Student: The target is a DUF3168 domain-containing protein from Paenibacillaceae.

Target sequence: MIDLIPEVVSALRGRPELIDLLGGDYIWRHFVPEDYAEQFPRITFFEMINNDNRYAEDAADSSEIHFQVDVWHKAATAALGTEVDIAMKASGFARYSGADLFEEDTKIYHKALRYRTVRRYEED

Starting binder: RRKLYVPAPQAEGNFGIFLSIMERLVEEGVTFRLSPAFERRIKKNPDDYRRLLRILEKQRRLQ

Computed backbone of the complex, before any changes:
């Protein structure tokens, strides 16, 4: 199974423009720790799909892999969304879905971005 | 050990993904604080709500 979590972590944390907008390394897998529930802006991400989608001679040849990246901000998500998009594209992902949301109870803006890639299994 | 904050998913159809993540994490001893929106919206689908209740019961047993 191809594990792309390290690549997504490296893509997001390795973009200075994104870290500057966040004000630090506020990027977590799955969910944010409770102590950081009021810390904004922040990013979470999770893997949605990791399926072998192509076979040659009864062995998996490639996998399709999807991630969702969620951006949370008290005022605006557009700049963060742009920098996430640049980082993920540089790592070979393509965005196939985006949603802008506003949580009225908490006054938090949220952008949910979905990315996909196809990766071939390495020979050797 | 760790307590995580769970927001509502962006769409009702995405509760299954969140519940699957939570099912794995509770086995590792993680506990959860649910957003008010999560609590309100998950009740719209009784099957998802039942899954949540099972997760929370396991969380209690593992503490």
């Amino acid at each position: 199974m191809i594990d792309l979590i390290p690549e997504v972590v490296s893509a997001l944390r390795g973009r200075p423009e994104l870290i500057d907008l966040l004000g630090g390394d506020y990027i977590w897998r799955h969910f944010v720790p409770e102590d950081y529930a009021e810390q904004f802006p922040r990013i979470t991400f999770f893997e949605m799909i990791n399926n072998d989608n192509r076979y040659a001679e009864d062995a998996a040849d490639s996998s399709e892999i999807h991630f969702q990246v969620d951006v949370w901000h008290k005022a605006a998500t557009a700049a963060l969304g742009t920098e996430v998009d640049i980082a993920m594209k540089a790592s070979g992902f393509a965005r196939y879905s985006g949603a802008d949301l506003f949580e009225e109870d908490t006054k938090i803006y949220h952008k949910a971005l979905r990315y996909r890639t196809v990766r071939r299994y390495e020979e050797d | 050990r760790r307590k995580l904050y769970v927001p509502a998913p962006q769409a009702e159809g995405n509760f299954g993904i969140f519940l699957s993540i939570m099912e794995r994490l509770v086995e590792e001893g993680v506990t959860f604080r649910l957003s008010p929106a999560f609590e309100r919206r998950i009740k719209k689908n009784p099957d998802d709500y039942r899954r949540l209740l099972r997760i929370l019961e396991k969380q209690r047993r593992l503490q």

Tutor: Every structure and change in binding here is predicted, not measured.

Student: Binder Phe18, in the first helix, rests against target Phe31 and Phe46. Before I order phenylalanine 18 to histidine, does it hurt binding?

Tutor: Yes, predicted binding suffers badly. The variant cannot be placed on the target with confidence, probably because histidine is too polar for this aromatic patch.

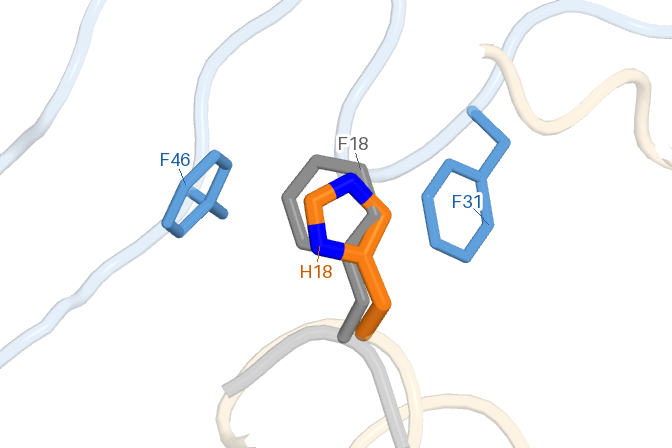
Phenylalanine 18 to histidine, overlaid on the parent's pose by target Phe31 and Phe46, with the old side chain gray, the new orange and target residues blue. The close-ups each come from a single predicted structure, whose polar contacts are dashed; the description keeps to bonds found in a majority of the models.

Student: Binder Arg33, in the second strand, forms salt bridges with target Glu34 and Glu38. Does arginine 33 to asparagine, with phenylalanine 18 to isoleucine, make a better binder?

Tutor: No, it is predicted to be on par with the parent sequence. Ile18 keeps both aromatic partners. Asn33 loses the salt bridges, while binder Lys3 gains one to target Glu34. Either mutation could be masking the other.

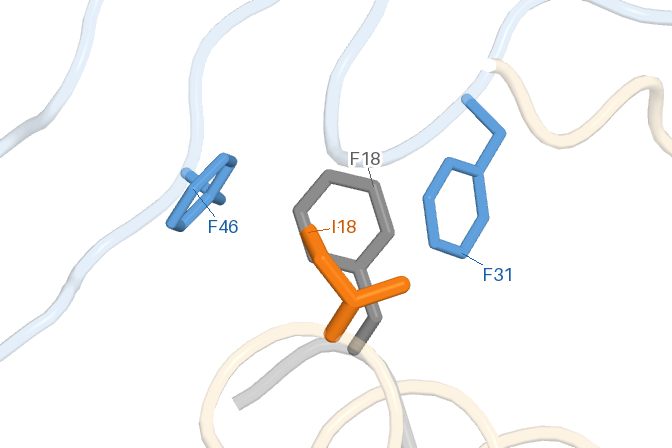
Phenylalanine 18 to isoleucine, beside target Phe31 and Phe46.

Student: Binder Tyr5, in the first strand, touches target Val32 and Ala37, and Leu25, in the first helix, meets target Phe31. Do tyrosine 5 to phenylalanine and leucine 25 to threonine compromise binding?

Tutor: Yes, severely, in the prediction. Phe5 keeps tyrosine's contacts, but binder Thr25 and Pro7 lose hold of target Phe31. Poorer coverage of that ring may matter, though neither mutation can be blamed alone.

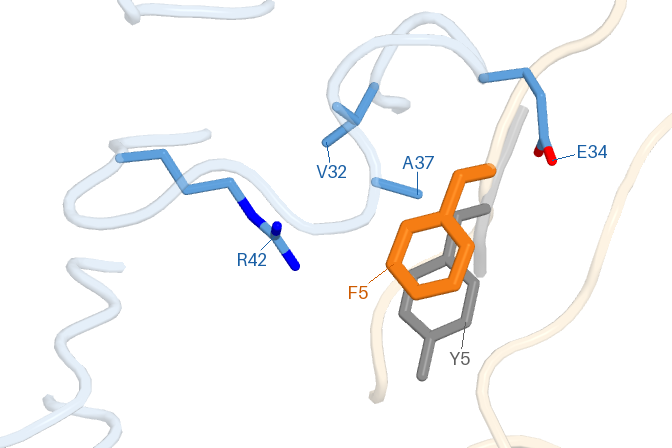
Tyrosine 5 to phenylalanine, among target Val32, Glu34, Ala37 and Arg42.

Student: Binder loop residue Gln10 hydrogen-bonds to target Gln68 and touches Leu101 and Ala112. Would glutamine 10 to tryptophan hurt?

Tutor: No, it is computed to be essentially neutral. Trp10 spreads over target Gly98, Ala99, Leu101, Ala112 and Arg114 without the hydrogen bond, which suggests that bond is dispensable.

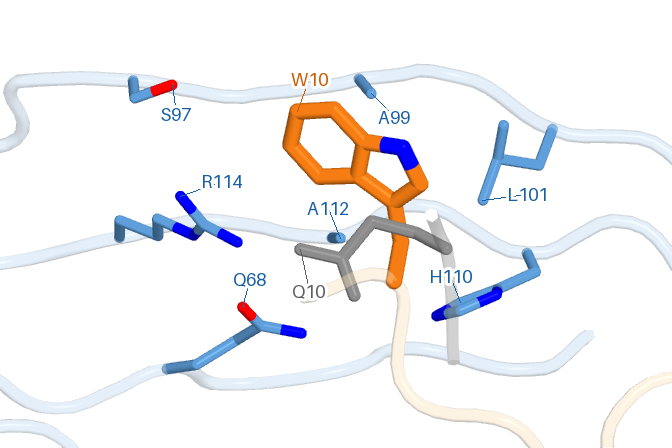
Glutamine 10 to tryptophan, near target Gln68, Ala99, Leu101, Ala112 and Arg114.

Student: Binder Ile21, in the first helix, lies against target His30, Phe31 and Phe46. Is the variant with isoleucine 21 to alanine and glutamine 10 to alanine a better binder?

Tutor: Yes, it is the better predicted binder and becomes the parent sequence. Ala21 still meets His30 and Phe31, Ala10 only grazes the target, and binder Asn14 now reaches target Phe46. Smaller side chains may let the helix settle better, but the credit belongs to the pair.

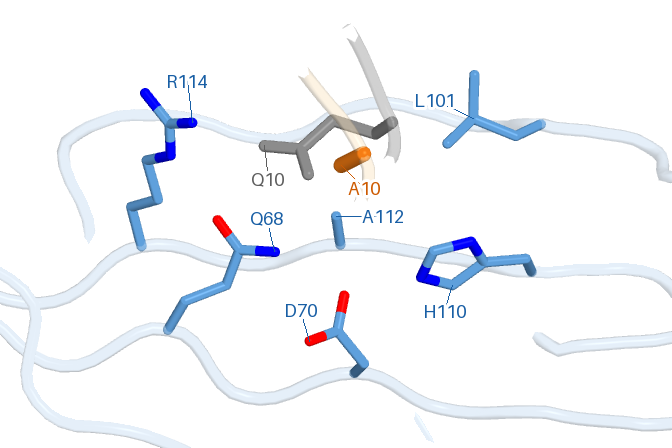
Glutamine 10 to alanine, near target Gln68, Asp70, Leu101, His110 and Ala112.

Student: Binder Ile17 sits on target Phe46 and Met48, and binder Ala37, in the second helix, touches target Glu103. Do isoleucine 17 to phenylalanine and alanine 37 to arginine compromise binding?

Tutor: Yes, the predicted loss is large. Phe17 leaves Phe46 for the target stretch from Glu47 to Asn50, and Arg37 hydrogen-bonds to target His110. Binder Ala21 loses target Phe31, so the added bulk seems to push the binder off the aromatic patch.

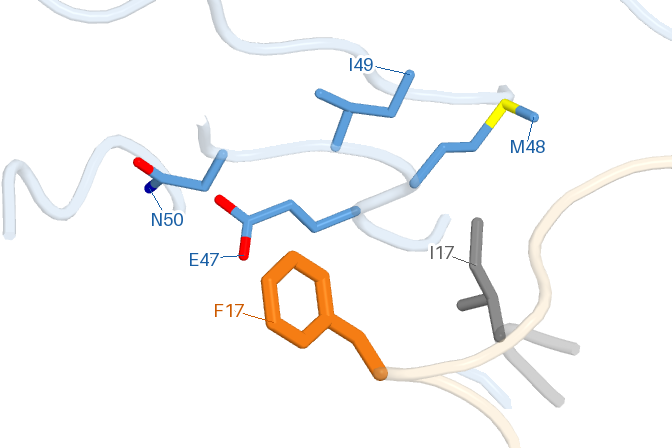
Isoleucine 17 to phenylalanine, with the parent overlaid on the new pose, by target Glu47, Met48, Ile49 and Asn50.

Student: Binder Leu4 leans on target Phe31, and binder Ala11 just brushes target Arg114. Before I order leucine 4 to valine with alanine 11 to aspartate, do they hurt?

Tutor: Yes, modelled binding suffers greatly. No reliable pose emerges, so contacts cannot tell us which mutation is responsible.

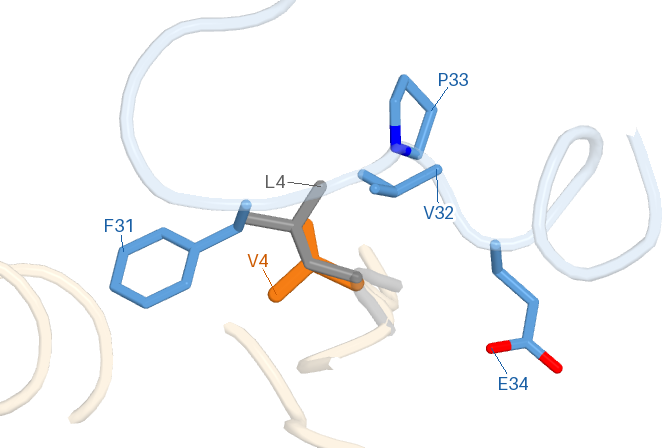
Leucine 4 to valine, beside target Phe31, Val32, Pro33 and Glu34.

Student: Binder Met22 and Leu25 both touch target Phe31. My supervisor asks whether methionine 22 to isoleucine with leucine 25 to tryptophan binds better.

Tutor: No, it is predicted to be a poorer binder. Both still touch Phe31, and Trp25 adds target His30, so the contacts leave the loss unexplained.

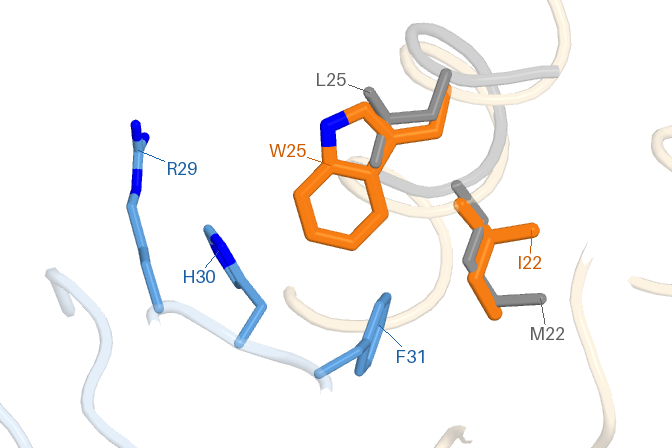
Leucine 25 to tryptophan and methionine 22 to isoleucine, by target Arg29, His30 and Phe31.

Student: Binder Ala21 meets target His30 and shares Phe31 with binder Met22. Do alanine 21 to glutamine and methionine 22 to phenylalanine compromise binding?

Tutor: Yes, computed binding falls sharply. Gln21 keeps both contacts, but Phe22 hardly reaches Phe31. This part of the helix may fit too snugly for the larger pair.

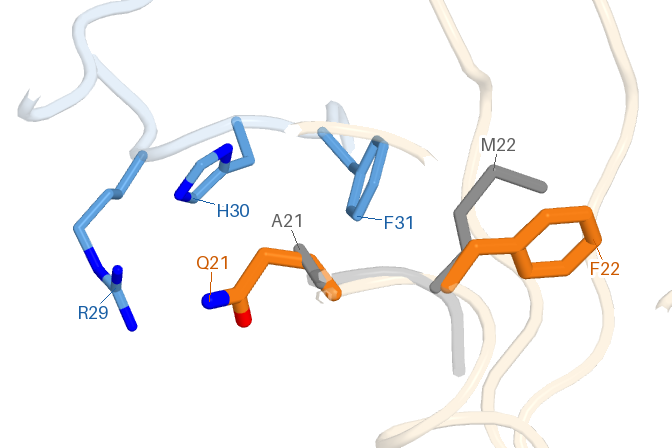
Alanine 21 to glutamine and methionine 22 to phenylalanine, by target Arg29, His30 and Phe31.

Student: Does alanine 11 to aspartate hurt by itself, where the binder's loop skims target Arg114?

Tutor: Yes, predicted binding suffers, despite a new salt bridge to Arg114. That pairing may not repay the cost of taking water away from the charges. The loss was larger with leucine 4 to valine included, suggesting that mutation does harm of its own.

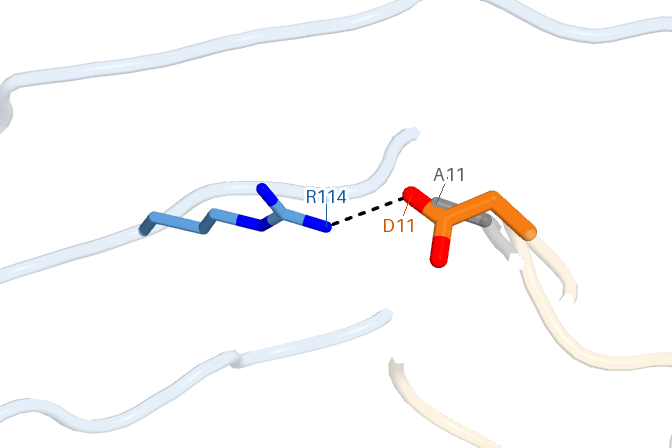
Alanine 11 to aspartate, beside target Arg114.

Student: Binder Lys3 pairs its backbone with target Glu34, while Ile17 covers target Phe46 and Met48. Does lysine 3 to arginine with isoleucine 17 to glutamate make a better binder?

Tutor: No, a far poorer one is predicted. Arg3 keeps the pairing and adds a salt bridge to Glu34. Glu17 turns to target Arg29 and His30 for a salt bridge and a hydrogen bond. These polar links probably cannot replace the lost hydrophobic packing.

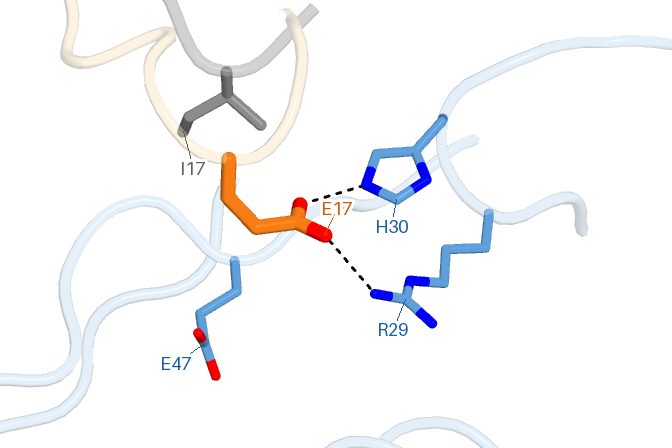
Isoleucine 17 to glutamate, with the parent overlaid on the new pose, by target Arg29, His30 and Glu47.

Student: Binder Tyr5 makes a backbone hydrogen bond with target Val32 and lies against it and Ala37. Does tyrosine 5 to valine compromise binding?

Tutor: Yes, the prediction is much worse, with no trustworthy pose. This parent sequence may rely on the large side chain to seat its strand.

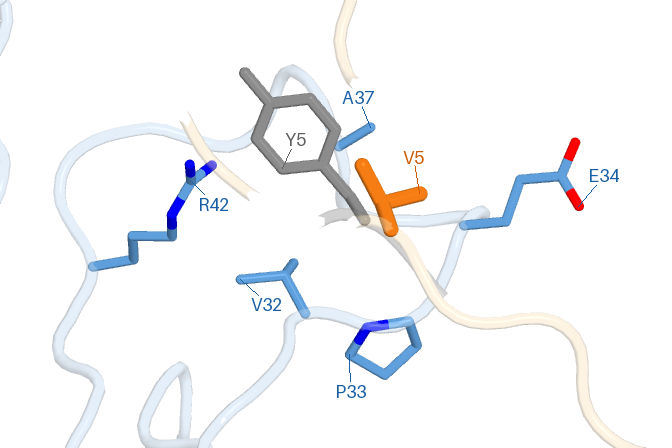
Tyrosine 5 to valine, among target Val32, Pro33, Glu34, Ala37 and Arg42.

Student: Binder Pro7 rests on target Trp72, and Phe18 on target Phe31 and Phe46. Before proline 7 to tyrosine and phenylalanine 18 to tyrosine go on the order sheet, do they hurt?

Tutor: Yes, binding is expected to suffer. Tyr18 keeps both partners, and Tyr7 reaches widely, hydrogen-bonding to target Arg42 and the backbone of target Ala37. But binder Tyr5 stops packing against target Val32. Losing proline's rigidity or burying a hydroxyl at position 18 could outweigh the gains.

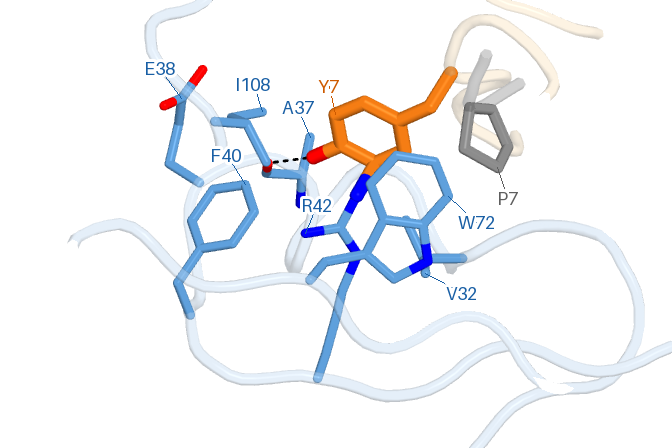
Proline 7 to tyrosine, among target Val32, Ala37, Phe40, Arg42, Trp72 and Ile108.

Student: Binder Leu4 and Tyr5 together cover target Phe31, Val32 and Ala37. Is leucine 4 to aspartate with tyrosine 5 to arginine better than the parent sequence?

Tutor: No, it is far poorer in the prediction, and no convincing complex forms. Charged side chains likely suit this nonpolar stretch badly, and aspartate is also a poor strand former.

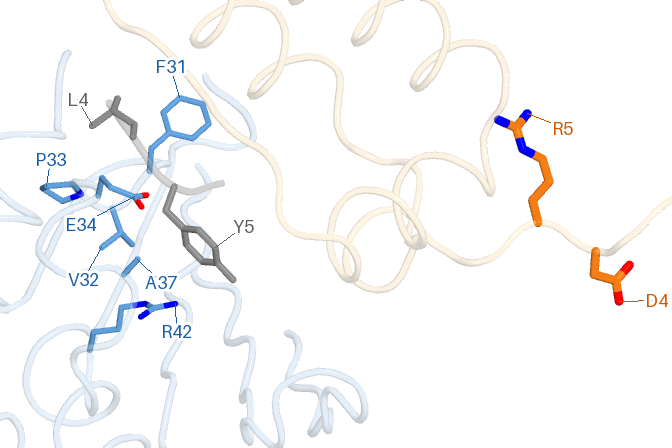
Tyrosine 5 to arginine and leucine 4 to aspartate, overlaid on the parent's pose by target Phe31, Val32 and Ala37.

Student: Binder Phe18 still touches target Phe31 and Phe46. Does phenylalanine 18 to isoleucine alone compromise binding?

Tutor: No, it is a predicted improvement, and this variant becomes the parent sequence. Ile18 keeps only Phe31, while binder Ala8 gains target Trp72 and Glu103. A smaller hydrophobic residue may let the loop move closer. Its earlier neutral showing involved another parent sequence and the Arg33 mutation, and either could explain the difference.

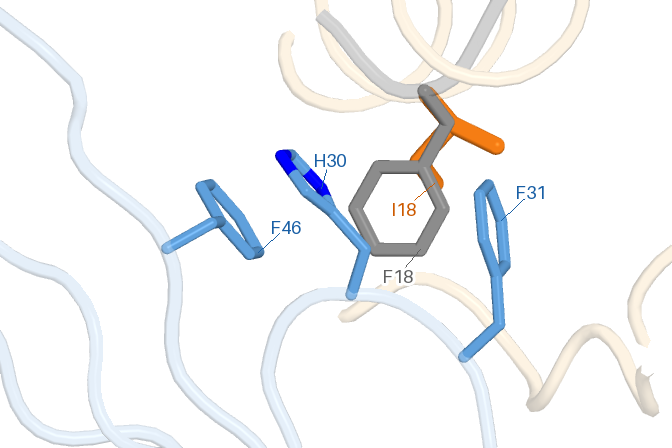
Phenylalanine 18 to isoleucine, beside target His30, Phe31 and Phe46.

Student: Binder Tyr5 lies on target Val32 and Ala37 here too. Does tyrosine 5 to valine hurt this parent sequence?

Tutor: No, it is now predicted to be essentially neutral, though it is not carried forward. Val5 keeps the backbone bond and the Ala37 contact, and binder Leu4 gains target Pro33. With Ile18, the binder apparently depends less on tyrosine.

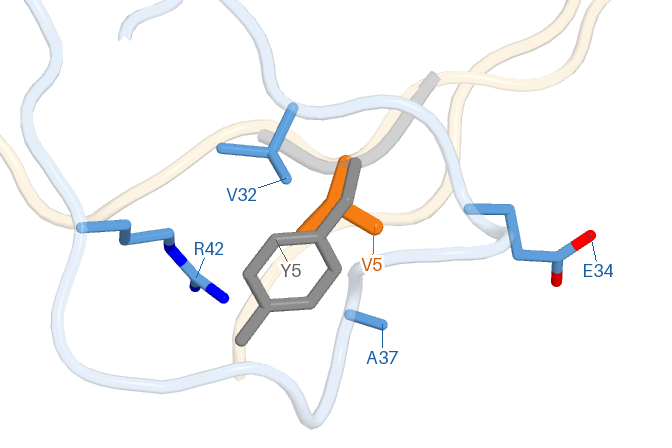
Tyrosine 5 to valine, near target Val32, Glu34, Ala37 and Arg42.

Student: Binder Leu25 touches target Phe31. Does leucine 25 to alanine, together with tyrosine 5 to valine, give a better binder?

Tutor: No, modelled binding is poorer. Val5 stays paired with target Val32, but binder Ala25 and Ile18 lose target Phe31, and Ala8 loses target Trp72. Trimming strand and helix together may remove too much support.

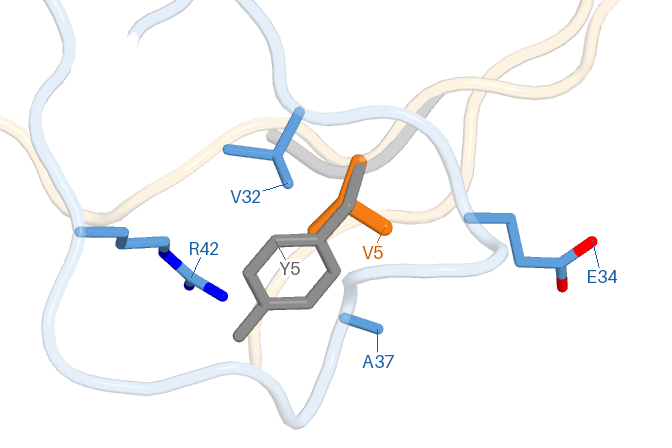
Tyrosine 5 to valine, with target Val32, Glu34, Ala37 and Arg42.

Student: Binder Ile17 lies over target Phe46 and Met48. Does isoleucine 17 to lysine compromise binding?

Tutor: Yes, heavily, by the prediction. Lys17 keeps Phe46 but loses Met48, and binder Ala8 comes away from target Trp72 and Glu103. A charge probably fits this hydrophobic spot poorly, as the glutamate variant also suggests.

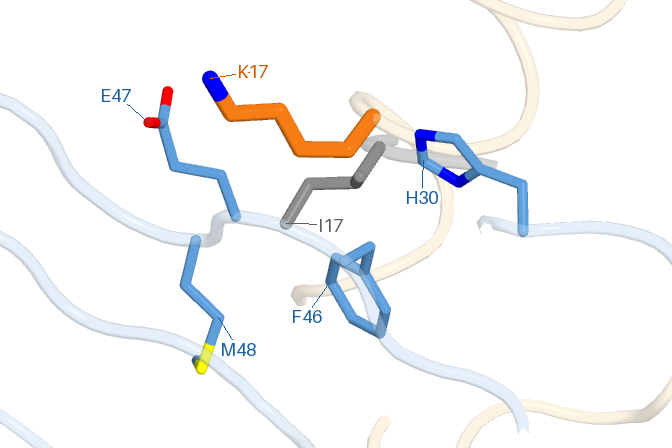
Isoleucine 17 to lysine, among target His30, Phe46, Glu47 and Met48.

Student: Binder Leu25 meets target Phe31, while binder Thr31, in the second strand, has no lasting target contact. Would leucine 25 to alanine with threonine 31 to isoleucine hurt?

Tutor: No, predicted binding is about the same, and the parent sequence stays. Neither new residue holds the target, binder Ile18 loses target Phe31, and Arg33 loses its salt bridge to target Glu34. The contacts do not explain this tolerance, though isoleucine might help the binder's own fold.

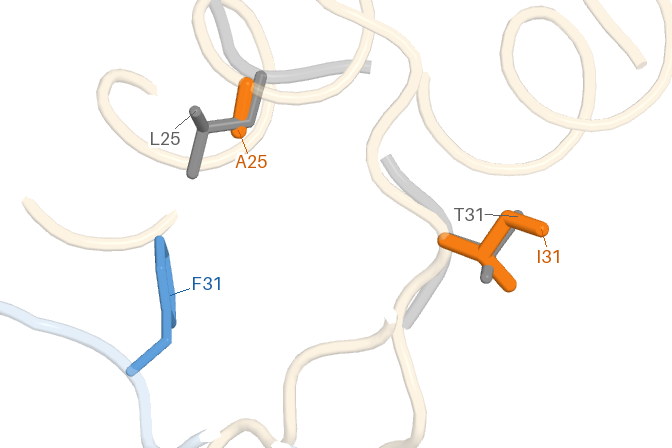
Leucine 25 to alanine and threonine 31 to isoleucine, with target Phe31.

Student: Which design comes out best overall?

Tutor: The one carrying glutamine 10 to alanine, isoleucine 21 to alanine and phenylalanine 18 to isoleucine. It is predicted to bind better than the start, with a confidently modelled interface.

Final binder: RRKLYVPAPAAEGNFGIILSAMERLVEEGVTFRLSPAFERRIKKNPDDYRRLLRILEKQRRLQ

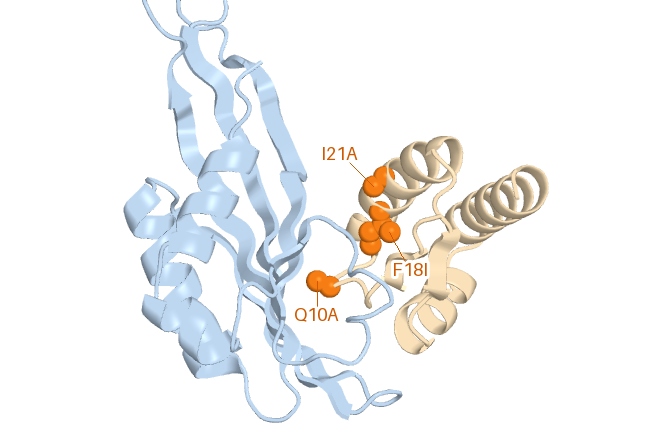
The final complex, with the target pale blue, the binder pale orange and side chains that differ from the start as orange spheres.

Student: What does this target want from a binder?

Tutor: The predictions favor hydrophobic cover for target Phe31, supplied by binder Leu4, Val6, Pro7, Ile18, Ala21, Met22, Leu25 and Phe32, with Ile17 over target Phe46 and Met48. Binder Lys3 and Tyr5 pair their backbones with target Glu34 and Val32, and binder Pro7 and Ala8 meet target Trp72. Salt bridges join binder Arg33 to target Glu34 and Glu38, and binder Arg40 to target Asp105, though no variant isolates their worth.

On the binder, the predictions favor modest nonpolar side chains: leucine at 4, isoleucine at 17 and 18, and alanines at 10 and 21 as a pair. Positions 5 and 25 tolerate smaller residues only in some backgrounds. The predictions argue against charge at 17 or at 4 and 5 together, histidine at 18, aspartate at 11, and the combinations that put larger aromatics at 7, 17, 22 or 25. Extra contacts or salt bridges do not by themselves mean better predicted binding.